Interviewer: The target is an RNA-binding protein from Pedobacter frigoris, possibly a single domain of it.

Target sequence: MVKLHVVGFPSHFGEIELLELFSLYVIVDDLYFVTDRNTGLKLGYAFVGLKDEIAADRAIANINGSMIGRNKLKVSLAITRSSK

Starting minibinder: MSEEEIEEEFLEEFREELREVIKEAIKRGVKEEEVRRIAKIFYRNYKNLFKLYARRFGDKFDEKEREEKLKEFAEKILARFIKLLRKFVARKAR

Computed backbone of the complex, before any changes:
Amino acid sequence: MVKLHVVGFPSHFGEIELLELFSLYVIVDDLYFVTDRNTGLKLGYAFVGLKDEIAADRAIANINGSMIGRNKLKVSLAITRSSK
Amino acid sequence: MSEEEIEEEFLEEFREELREVIKEAIKRGVKEEEVRRIAKIFYRNYKNLFKLYARRFGDKFDEKEREEKLKEFAEKILARFIKLLRKFVARKAR
């Protein structure tokens, strides 16, 4: 599994809105928003898990730099250790 | 209703809508194969996110409330997928 780091989406985005961004291009195996431990509020970035680097490259090529209103999406490979 | 029944109930409507979108795509010169490939991605993404939601809700809500949330999720995501697919067909048509 390859993880993508996603930032720049509007603050009101939920899982459905984020999933929709990827659904023309790739199967999403995992998806979660980063939240503040103390407040539980979303910090404005998310991780998206994809099957392999081919899926990751396709997603980045089609989505990175896209505009949602005034918001510019940034989608890049996340280098993370094994998550549990 | 079981999780499987909820999942399948909305998929029947999705399949009917997909059939109409495929007919429209063929009419407009968009390859049926391309539309079906995207629909397969939608099916998998729906199932993956449905499992994720079901898991997140299972410990925090009673059975009735969990069922209501899963129905709401299923209806929303599948309706959005059909809308997205229709936009794709419209953009590809020449």
């Amino acid at each position: 599994m390859v993880k993508l780091h996603v930032v720049g989406f509007p603050s009101h985005f939920g899982e459905i809105e984020l999933l929709e961004l990827f659904s023309l291009y790739v199967i999403v195996d995992d998806l979660y928003f980063v939240t503040d431990r103390n407040t539980g509020l979303k910090l404005g970035y998310a991780f998206v898990g994809l099957k392999d680097e081919i899926a990751a490259d396709r997603a980045i090529a089609n989505i990175n730099g896209s505009m949602i209103g005034r918001n510019k999406l940034k989608v890049s490979l996340a280098i993370t250790r094994s998550s549990k | 209703m079981s999780e499987e029944e909820i999942e399948e109930e909305f998929l029947e409507e999705f399949r009917e809508e997909l059939r109409e979108v495929i007919k429209e795509a063929i009419k407009r010169g968009v390859k049926e194969e391309e539309v079906r490939r995207i629909a397969k991605i939608f099916y998998r993404n729906y199932k993956n996110l449905f499992k994720l939601y079901a898991r997140r809700f299972g410990d925090k809500f009673d059975e009735k409330e969990r069922e209501e949330k899963l129905k709401e999720f299923a209806e929303k995501i599948l309706a959005r997928f059909i809308k997205l697919l229709r936009k794709f067909v419209a953009r590809k048509a020449r």

All structures and binding effects here are computed predictions that experiments would have to confirm.

What does p.Tyr53His do in the binder's second helix?

Designer: Tyr53 lies against target Glu15 and hydrogen-bonds to it. With histidine, the modelled interface deteriorates. The hydrogen bond survives and binder Leu52 gains contact with target Asp30, but the packing against Glu15 disappears, perhaps because the smaller ring covers less of it.

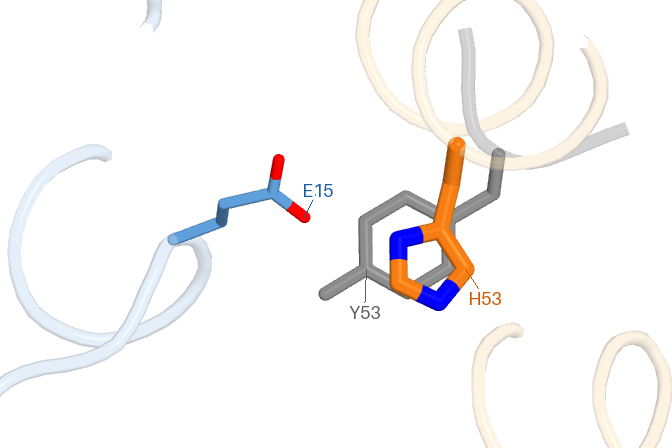
Close-up of p.Tyr53His, with the old side chain in gray, the new one in orange and target Glu15 in blue. Dashes in these pictures mark polar contacts in a single prediction; some don't hold up in repeat predictions, and the text doesn't count them.

Interviewer: What about p.Arg44Glu, on the same helix?

Designer: Arg44 rests on target Ile27. The modelled interface improves, making this mutant the best design so far. Glutamate still touches Ile27, and binder Lys76 gains a salt bridge to target Glu17. That bridge or the removal of arginine may help, though the local contacts reveal no cause.

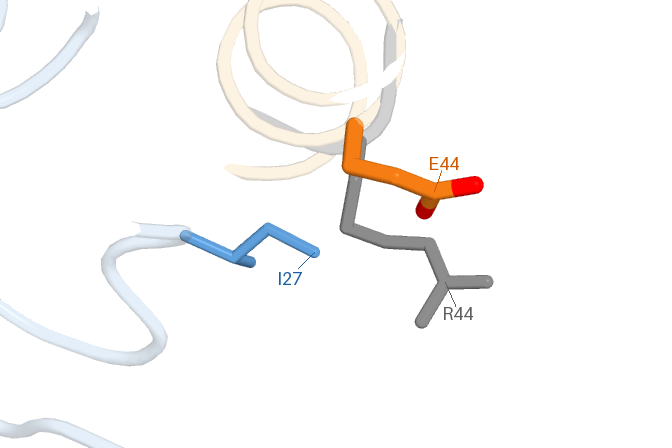
The p.Arg44Glu substitution beside target Ile27.

Interviewer: With Glu44 in place, how does p.Phe57Lys fare?

Designer: Phe57, in the second helix, has no consistent contact with the target. The modelled interface deteriorates, so phenylalanine stays. Lysine finds no steady partner either. Some contacts form elsewhere, but binder Ile41 loses target Tyr25, Val26 and Ile27, which suggests an indirect cost in packing.

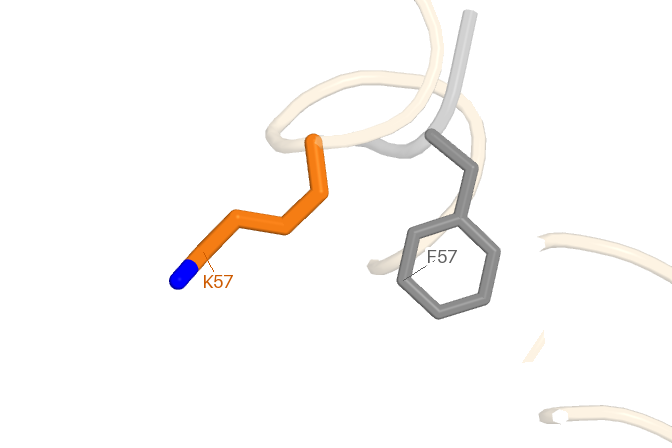
The binder site of p.Phe57Lys, with no target residue near enough to draw.

Interviewer: And p.Asn45Ser?

Designer: Asn45, also in the second helix, touches target Leu19 and Ile27 and hydrogen-bonds to Ser23 and the backbone of Val26 and Val28. Serine makes the modelled interface deteriorate. It keeps the bonds to Ser23 and Val28 but loses the Val26 bond and the packing. A short hydroxyl probably cannot span the partners that an amide reaches.

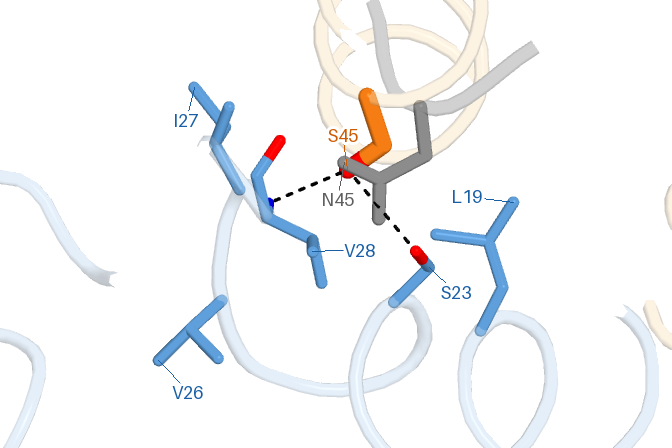
The p.Asn45Ser substitution among target Leu19, Ser23, Val26, Ile27 and Val28.

Interviewer: What happens with p.Arg80Glu, in the third helix?

Designer: Arg80 lies against target Ile16, Glu17 and Glu20, forming salt bridges with both glutamates. In this mutant the modelled interface deteriorates. Glu80 still touches Ile16 and Glu20, but the bridges are gone and its negative charge sits close to Glu20. Trading attraction for repulsion is the likely cost.

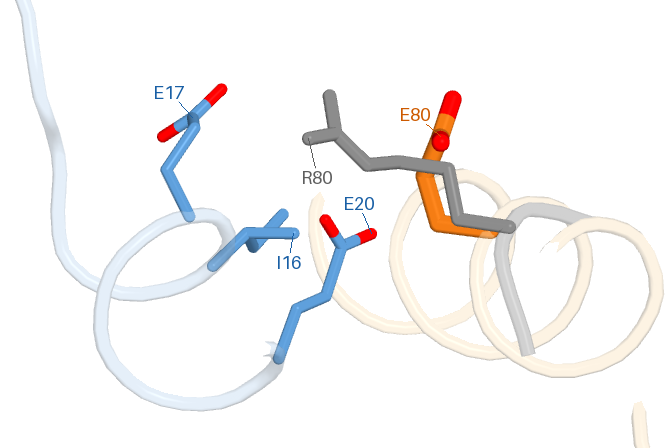
A view of p.Arg80Glu with target Ile16, Glu17 and Glu20.

Interviewer: How about p.Asn45Gln?

Designer: Asn45 holds its hydrogen bonds to target Ser23 and the Val26 and Val28 backbone. The modelled interface deteriorates sharply, and the mutant cannot be placed reliably on the target. Glutamine carries the same amide one carbon farther out, so the site seems to demand a particular reach as well as polarity.

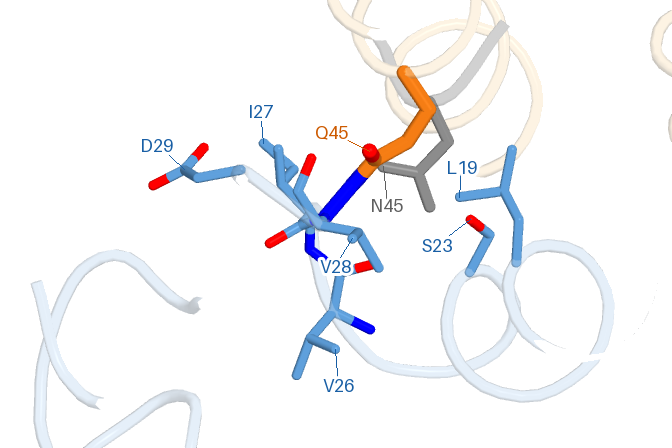
The p.Asn45Gln substitution with target Leu19, Ser23 and Val26 through Asp29.

Interviewer: What comes of p.Leu84Phe?

Designer: Leu84, in the third helix, meets target Leu24. Here the modelled interface deteriorates greatly. Phenylalanine loses that contact and only grazes target Glu20, while the bridge from binder Lys76 to target Glu17 also goes. The rigid ring may fit poorly where branched leucine sits comfortably.

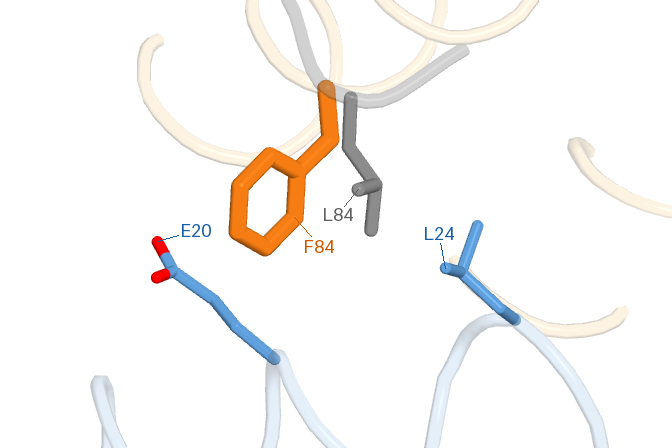
Close-up of p.Leu84Phe with target Glu20 and Leu24.

Interviewer: And p.Tyr53Asn?

Designer: Tyr53 offers target Glu15 both packing and a hydrogen bond. The modelled interface deteriorates with asparagine. Like histidine, it keeps only the bond, and binder Phe81 also loses target Ser23. Both substitutions suggest that, in this design, the hydrogen bond alone cannot replace the tyrosine ring.

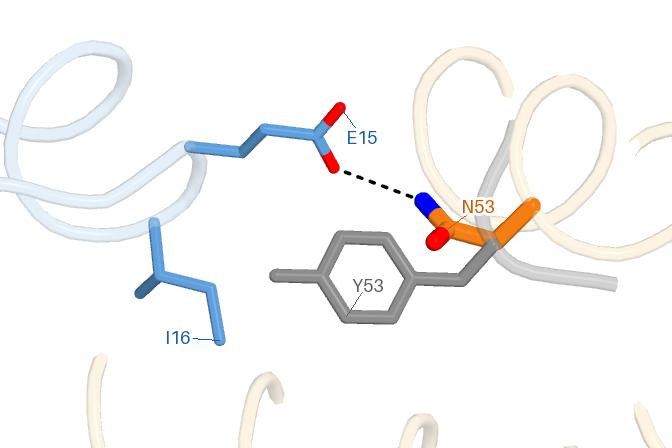
The p.Tyr53Asn substitution near target Glu15 and Ile16.

Interviewer: What does p.Phe42Met do?

Designer: Phe42, in the second helix, sits against target Ser23. With methionine the modelled interface improves, and Met42 joins Glu44 in the best design so far. It touches the same serine, so the contacts do not explain the gain. A flexible hydrophobic chain may simply settle more easily than a ring.

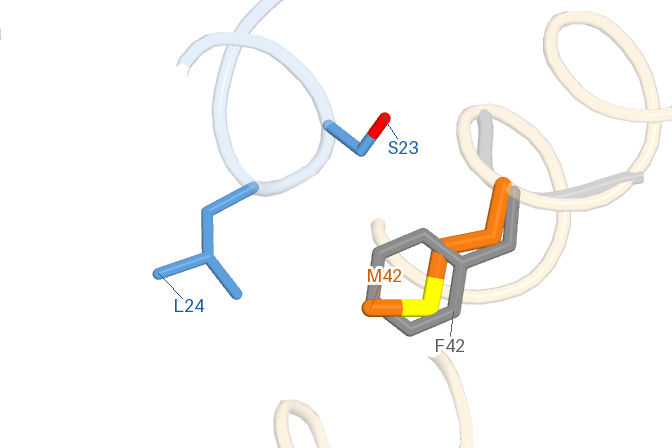
A view of p.Phe42Met with target Ser23 and Leu24.

Interviewer: On that background, what about p.Phe57Lys?

Designer: Phe57 still has no steady target partner. This time the modelled interface improves, and the substitution is carried forward. Lysine makes no lasting contact itself, but binder Arg56 switches its salt bridge from target Glu15 to Asp30 and bonds to the Leu31 backbone. Binder Leu84 gains target Glu20, while binder Tyr53 lets go of Glu15. The benefit looks indirect and dependent on Met42, the only sequence difference from the earlier lysine mutant.

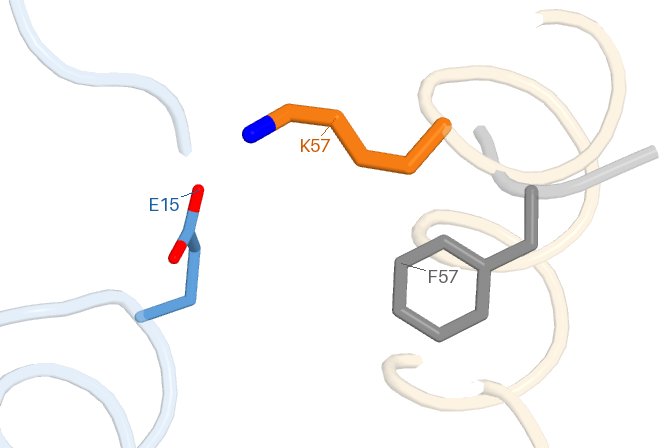
The p.Phe57Lys substitution with target Glu15.

Interviewer: How does p.Arg91Met fare?

Designer: Arg91, near the end of the third helix, only brushes target Leu24. The modelled interface deteriorates. Methionine has no steady target contact, and although binder Tyr46 gains target Leu19 and Glu20, binder Ile41 loses target Ile27 and binder Phe81 loses target Leu19 and Ser23. That redistribution may be the cost.

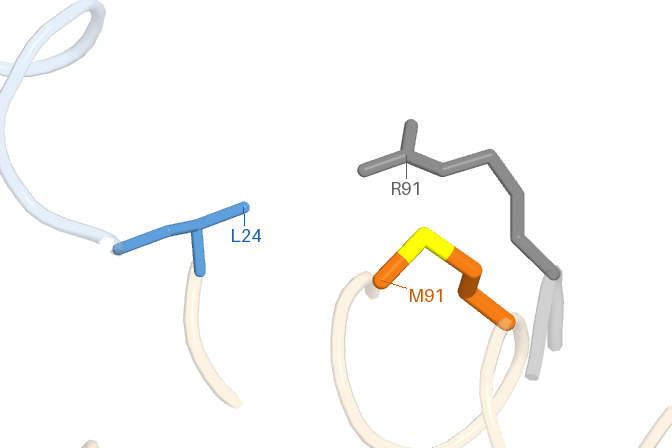
Close-up of p.Arg91Met with target Leu24.

Interviewer: And p.Glu44Trp?

Designer: Glu44 leans on target Ile27. The modelled interface is essentially unchanged, so glutamate stays. Tryptophan also touches Ile27, while binder Leu84 loses target Glu20. Since such different side chains do about equally well, the earlier gain here may owe more to removing arginine than to adding negative charge.

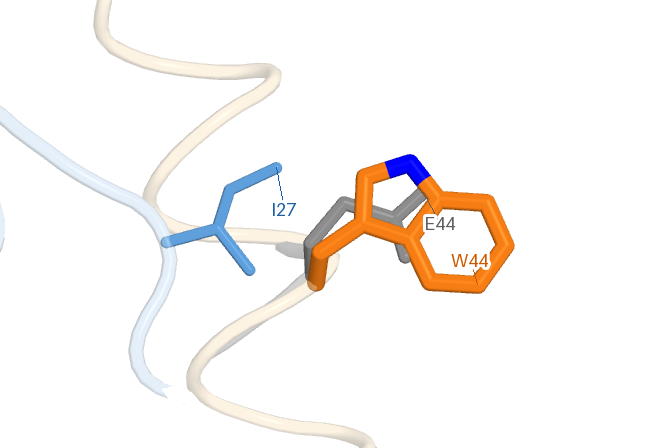
The p.Glu44Trp substitution beside target Ile27.

Interviewer: What happens with p.Arg91Tyr?

Designer: Arg91 has just its glancing contact with target Leu24. Tyrosine causes the modelled interface to deteriorate. It finds no stable partner, and binder Ile41 and Phe81 lose the same contacts as with methionine. Arginine may help position the binder indirectly, though its own contact does not show how.

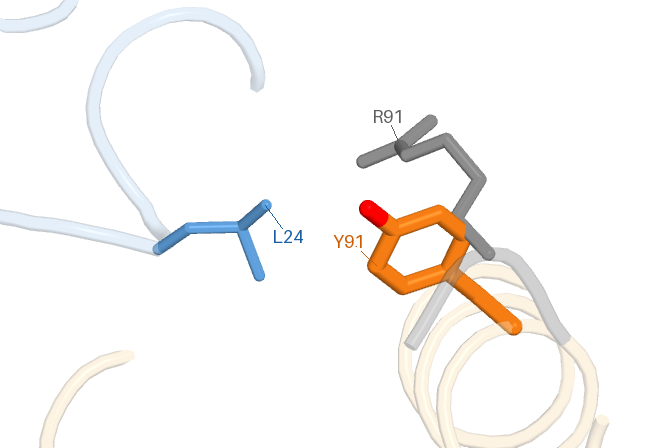
A view of p.Arg91Tyr with target Leu24.

Interviewer: What about p.Asn45Gly?

Designer: Asn45 links target Ser23 with the loop backbone at Val26 and Val28. Without its side chain, the modelled interface deteriorates severely. Glycine merely skims target Ile27 and Val28, and new contacts from binder Asn48 to target Asp29 do not compensate. The lost hydrogen bonds are the likely cause, and glycine may also loosen the helix.

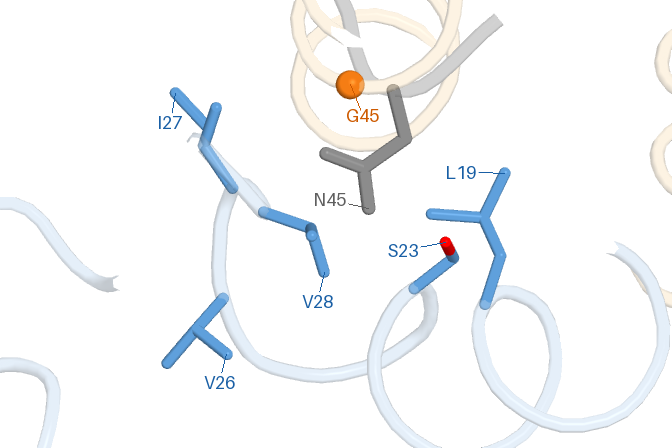
The p.Asn45Gly substitution among target Leu19, Ser23, Val26, Ile27 and Val28.

Interviewer: What does p.Ile77Arg do?

Designer: Ile77, in the third helix, nestles against target Ile16. The modelled interface deteriorates by a wide margin. Arginine still reaches Ile16, but binder Asn45 loses its bond to target Ser23, binder Arg56 loses its bridge to target Asp30, and binder Arg37 comes near the like-charged target Arg58. A long, charged residue in this hydrophobic patch probably shifts the whole binder.

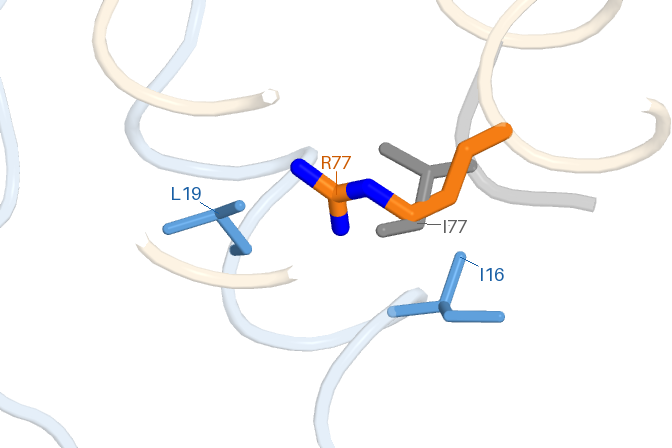
Close-up of p.Ile77Arg with target Ile16 and Leu19.

Interviewer: And p.Asn45Ile?

Designer: Alongside its hydrogen bonds, Asn45 touches target Leu19 and Ile27. With isoleucine the modelled interface deteriorates steeply, leaving no trustworthy bound arrangement to inspect. The side chain is similar in size but branches near the backbone and cannot hydrogen-bond, so it presumably leaves the target's polar groups unsatisfied.

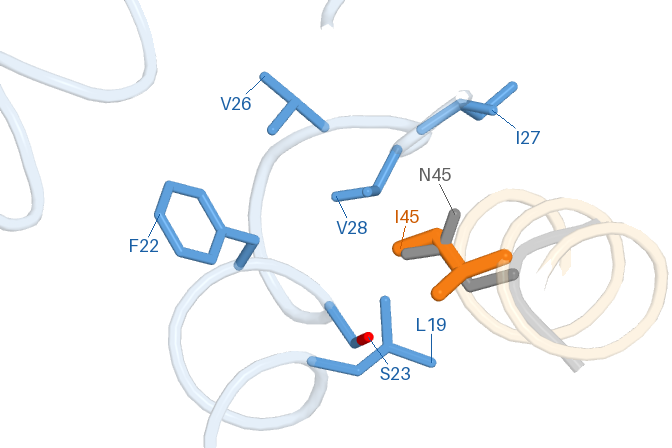
The p.Asn45Ile mutant laid onto the earlier design's pose, with target Leu19, Phe22, Ser23 and Val26 through Val28.

Interviewer: How does p.Asn45Phe fare?

Designer: Asn45 sits between the target helix bearing Leu19 and Ser23 and the loop at Val26 through Val28. Again the modelled interface deteriorates greatly, and the binder's placement is too uncertain to assign contacts. A bulky, nonpolar ring would probably crowd the site while supplying none of the amide's bonds.

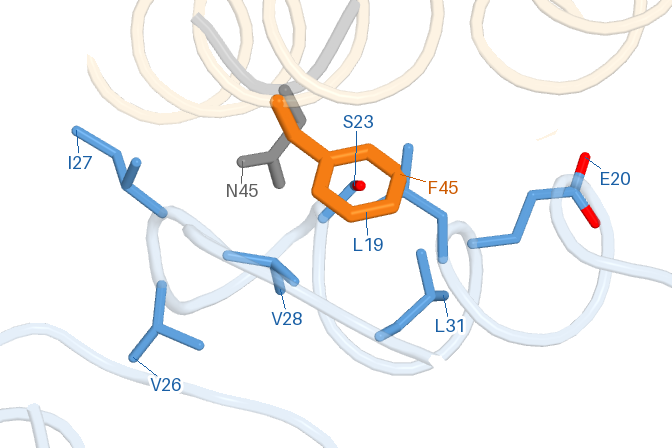
The p.Asn45Phe mutant laid onto the earlier design's pose, with target residues including Leu19, Ser23, Val26 and Val28.

Interviewer: What comes of p.Leu84Tyr?

Designer: In the best design so far, Leu84 contacts target Glu20 and Leu24. The modelled interface deteriorates sharply. Tyrosine keeps both partners, but binder Ile41 loses target Tyr25 and Ile27, and binder Phe81 loses target Leu19. Taken with phenylalanine, this suggests that an aromatic ring here disturbs the fit elsewhere.

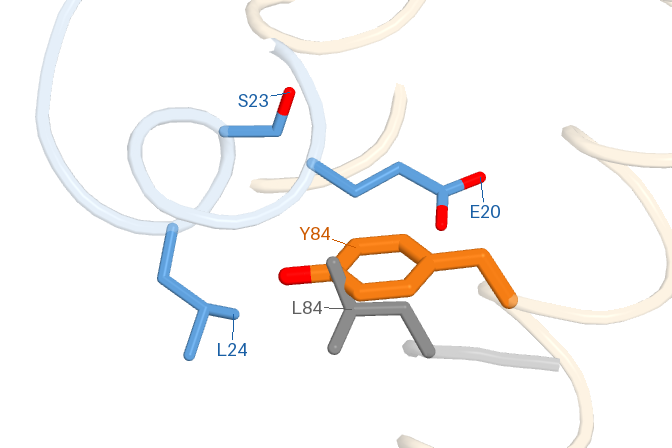
A view of p.Leu84Tyr with target Glu20, Ser23 and Leu24.

Interviewer: What about p.Ile38His?

Designer: Ile38, in the second helix, rests against target Leu24. For this mutant the modelled interface deteriorates severely. Histidine keeps that contact and adds a hydrogen bond to the Leu24 backbone, and binder Met42 reaches Leu24 too, so the contacts do not account for the result. Partly burying a polar ring may cost more than the bond returns.

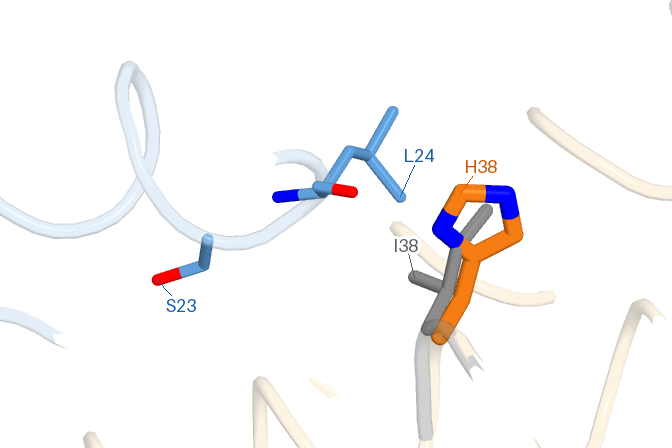
The p.Ile38His substitution beside target Ser23 and Leu24.

Interviewer: Which design is best overall?

Designer: The one carrying p.Phe42Met/p.Arg44Glu/p.Phe57Lys. Relative to the start, its modelled interface improves greatly, and the arrangement is predicted with confidence.

Final sequence: MSEEEIEEEFLEEFREELREVIKEAIKRGVKEEEVRRIAKIMYENYKNLFKLYARRKGDKFDEKEREEKLKEFAEKILARFIKLLRKFVARKAR

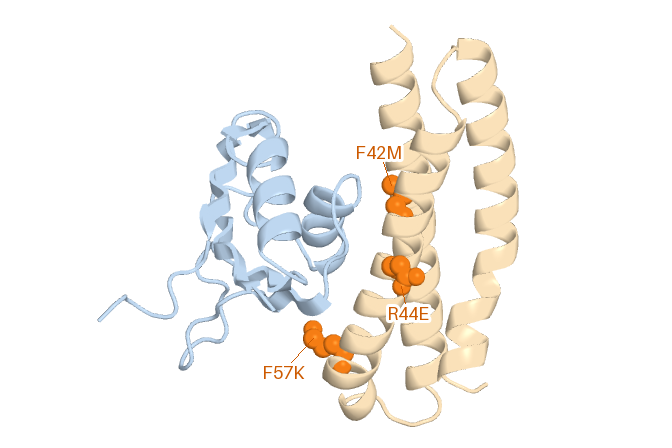
The whole final complex, with the target in pale blue, the binder in pale orange and the side chains that differ from the start as orange spheres.

Interviewer: So what does this target want from a binder?

Designer: The predictions favor a precise polar anchor surrounded by hydrophobic packing. The anchor is binder Asn45, bonded to target Ser23 and the backbone of Val26 and Val28, and no shorter, longer or nonpolar replacement tried matches it. Around it, binder Ile38, Leu84 and Phe88 cover target Leu24, binder Phe73 and Ile77 cover target Ile16, binder Leu49 and Phe81 meet target Leu19, and binder Ile41 lies along the target loop. Of these, only positions 38, 77 and 84 are probed by substitution, and each prefers its branched aliphatic residue.

Positive charge suits the acidic patches, with binder Arg80 facing target Glu17 and Glu20, and binder Arg56 facing target Asp30. The predictions also favor methionine at binder position 42, glutamate or tryptophan at 44, arginine at 91, and lysine at 57 once Met42 is present. They argue against replacing Asn45, reversing the charge at 80, placing histidine at 38 or arginine at 77, and putting an aromatic ring at 84.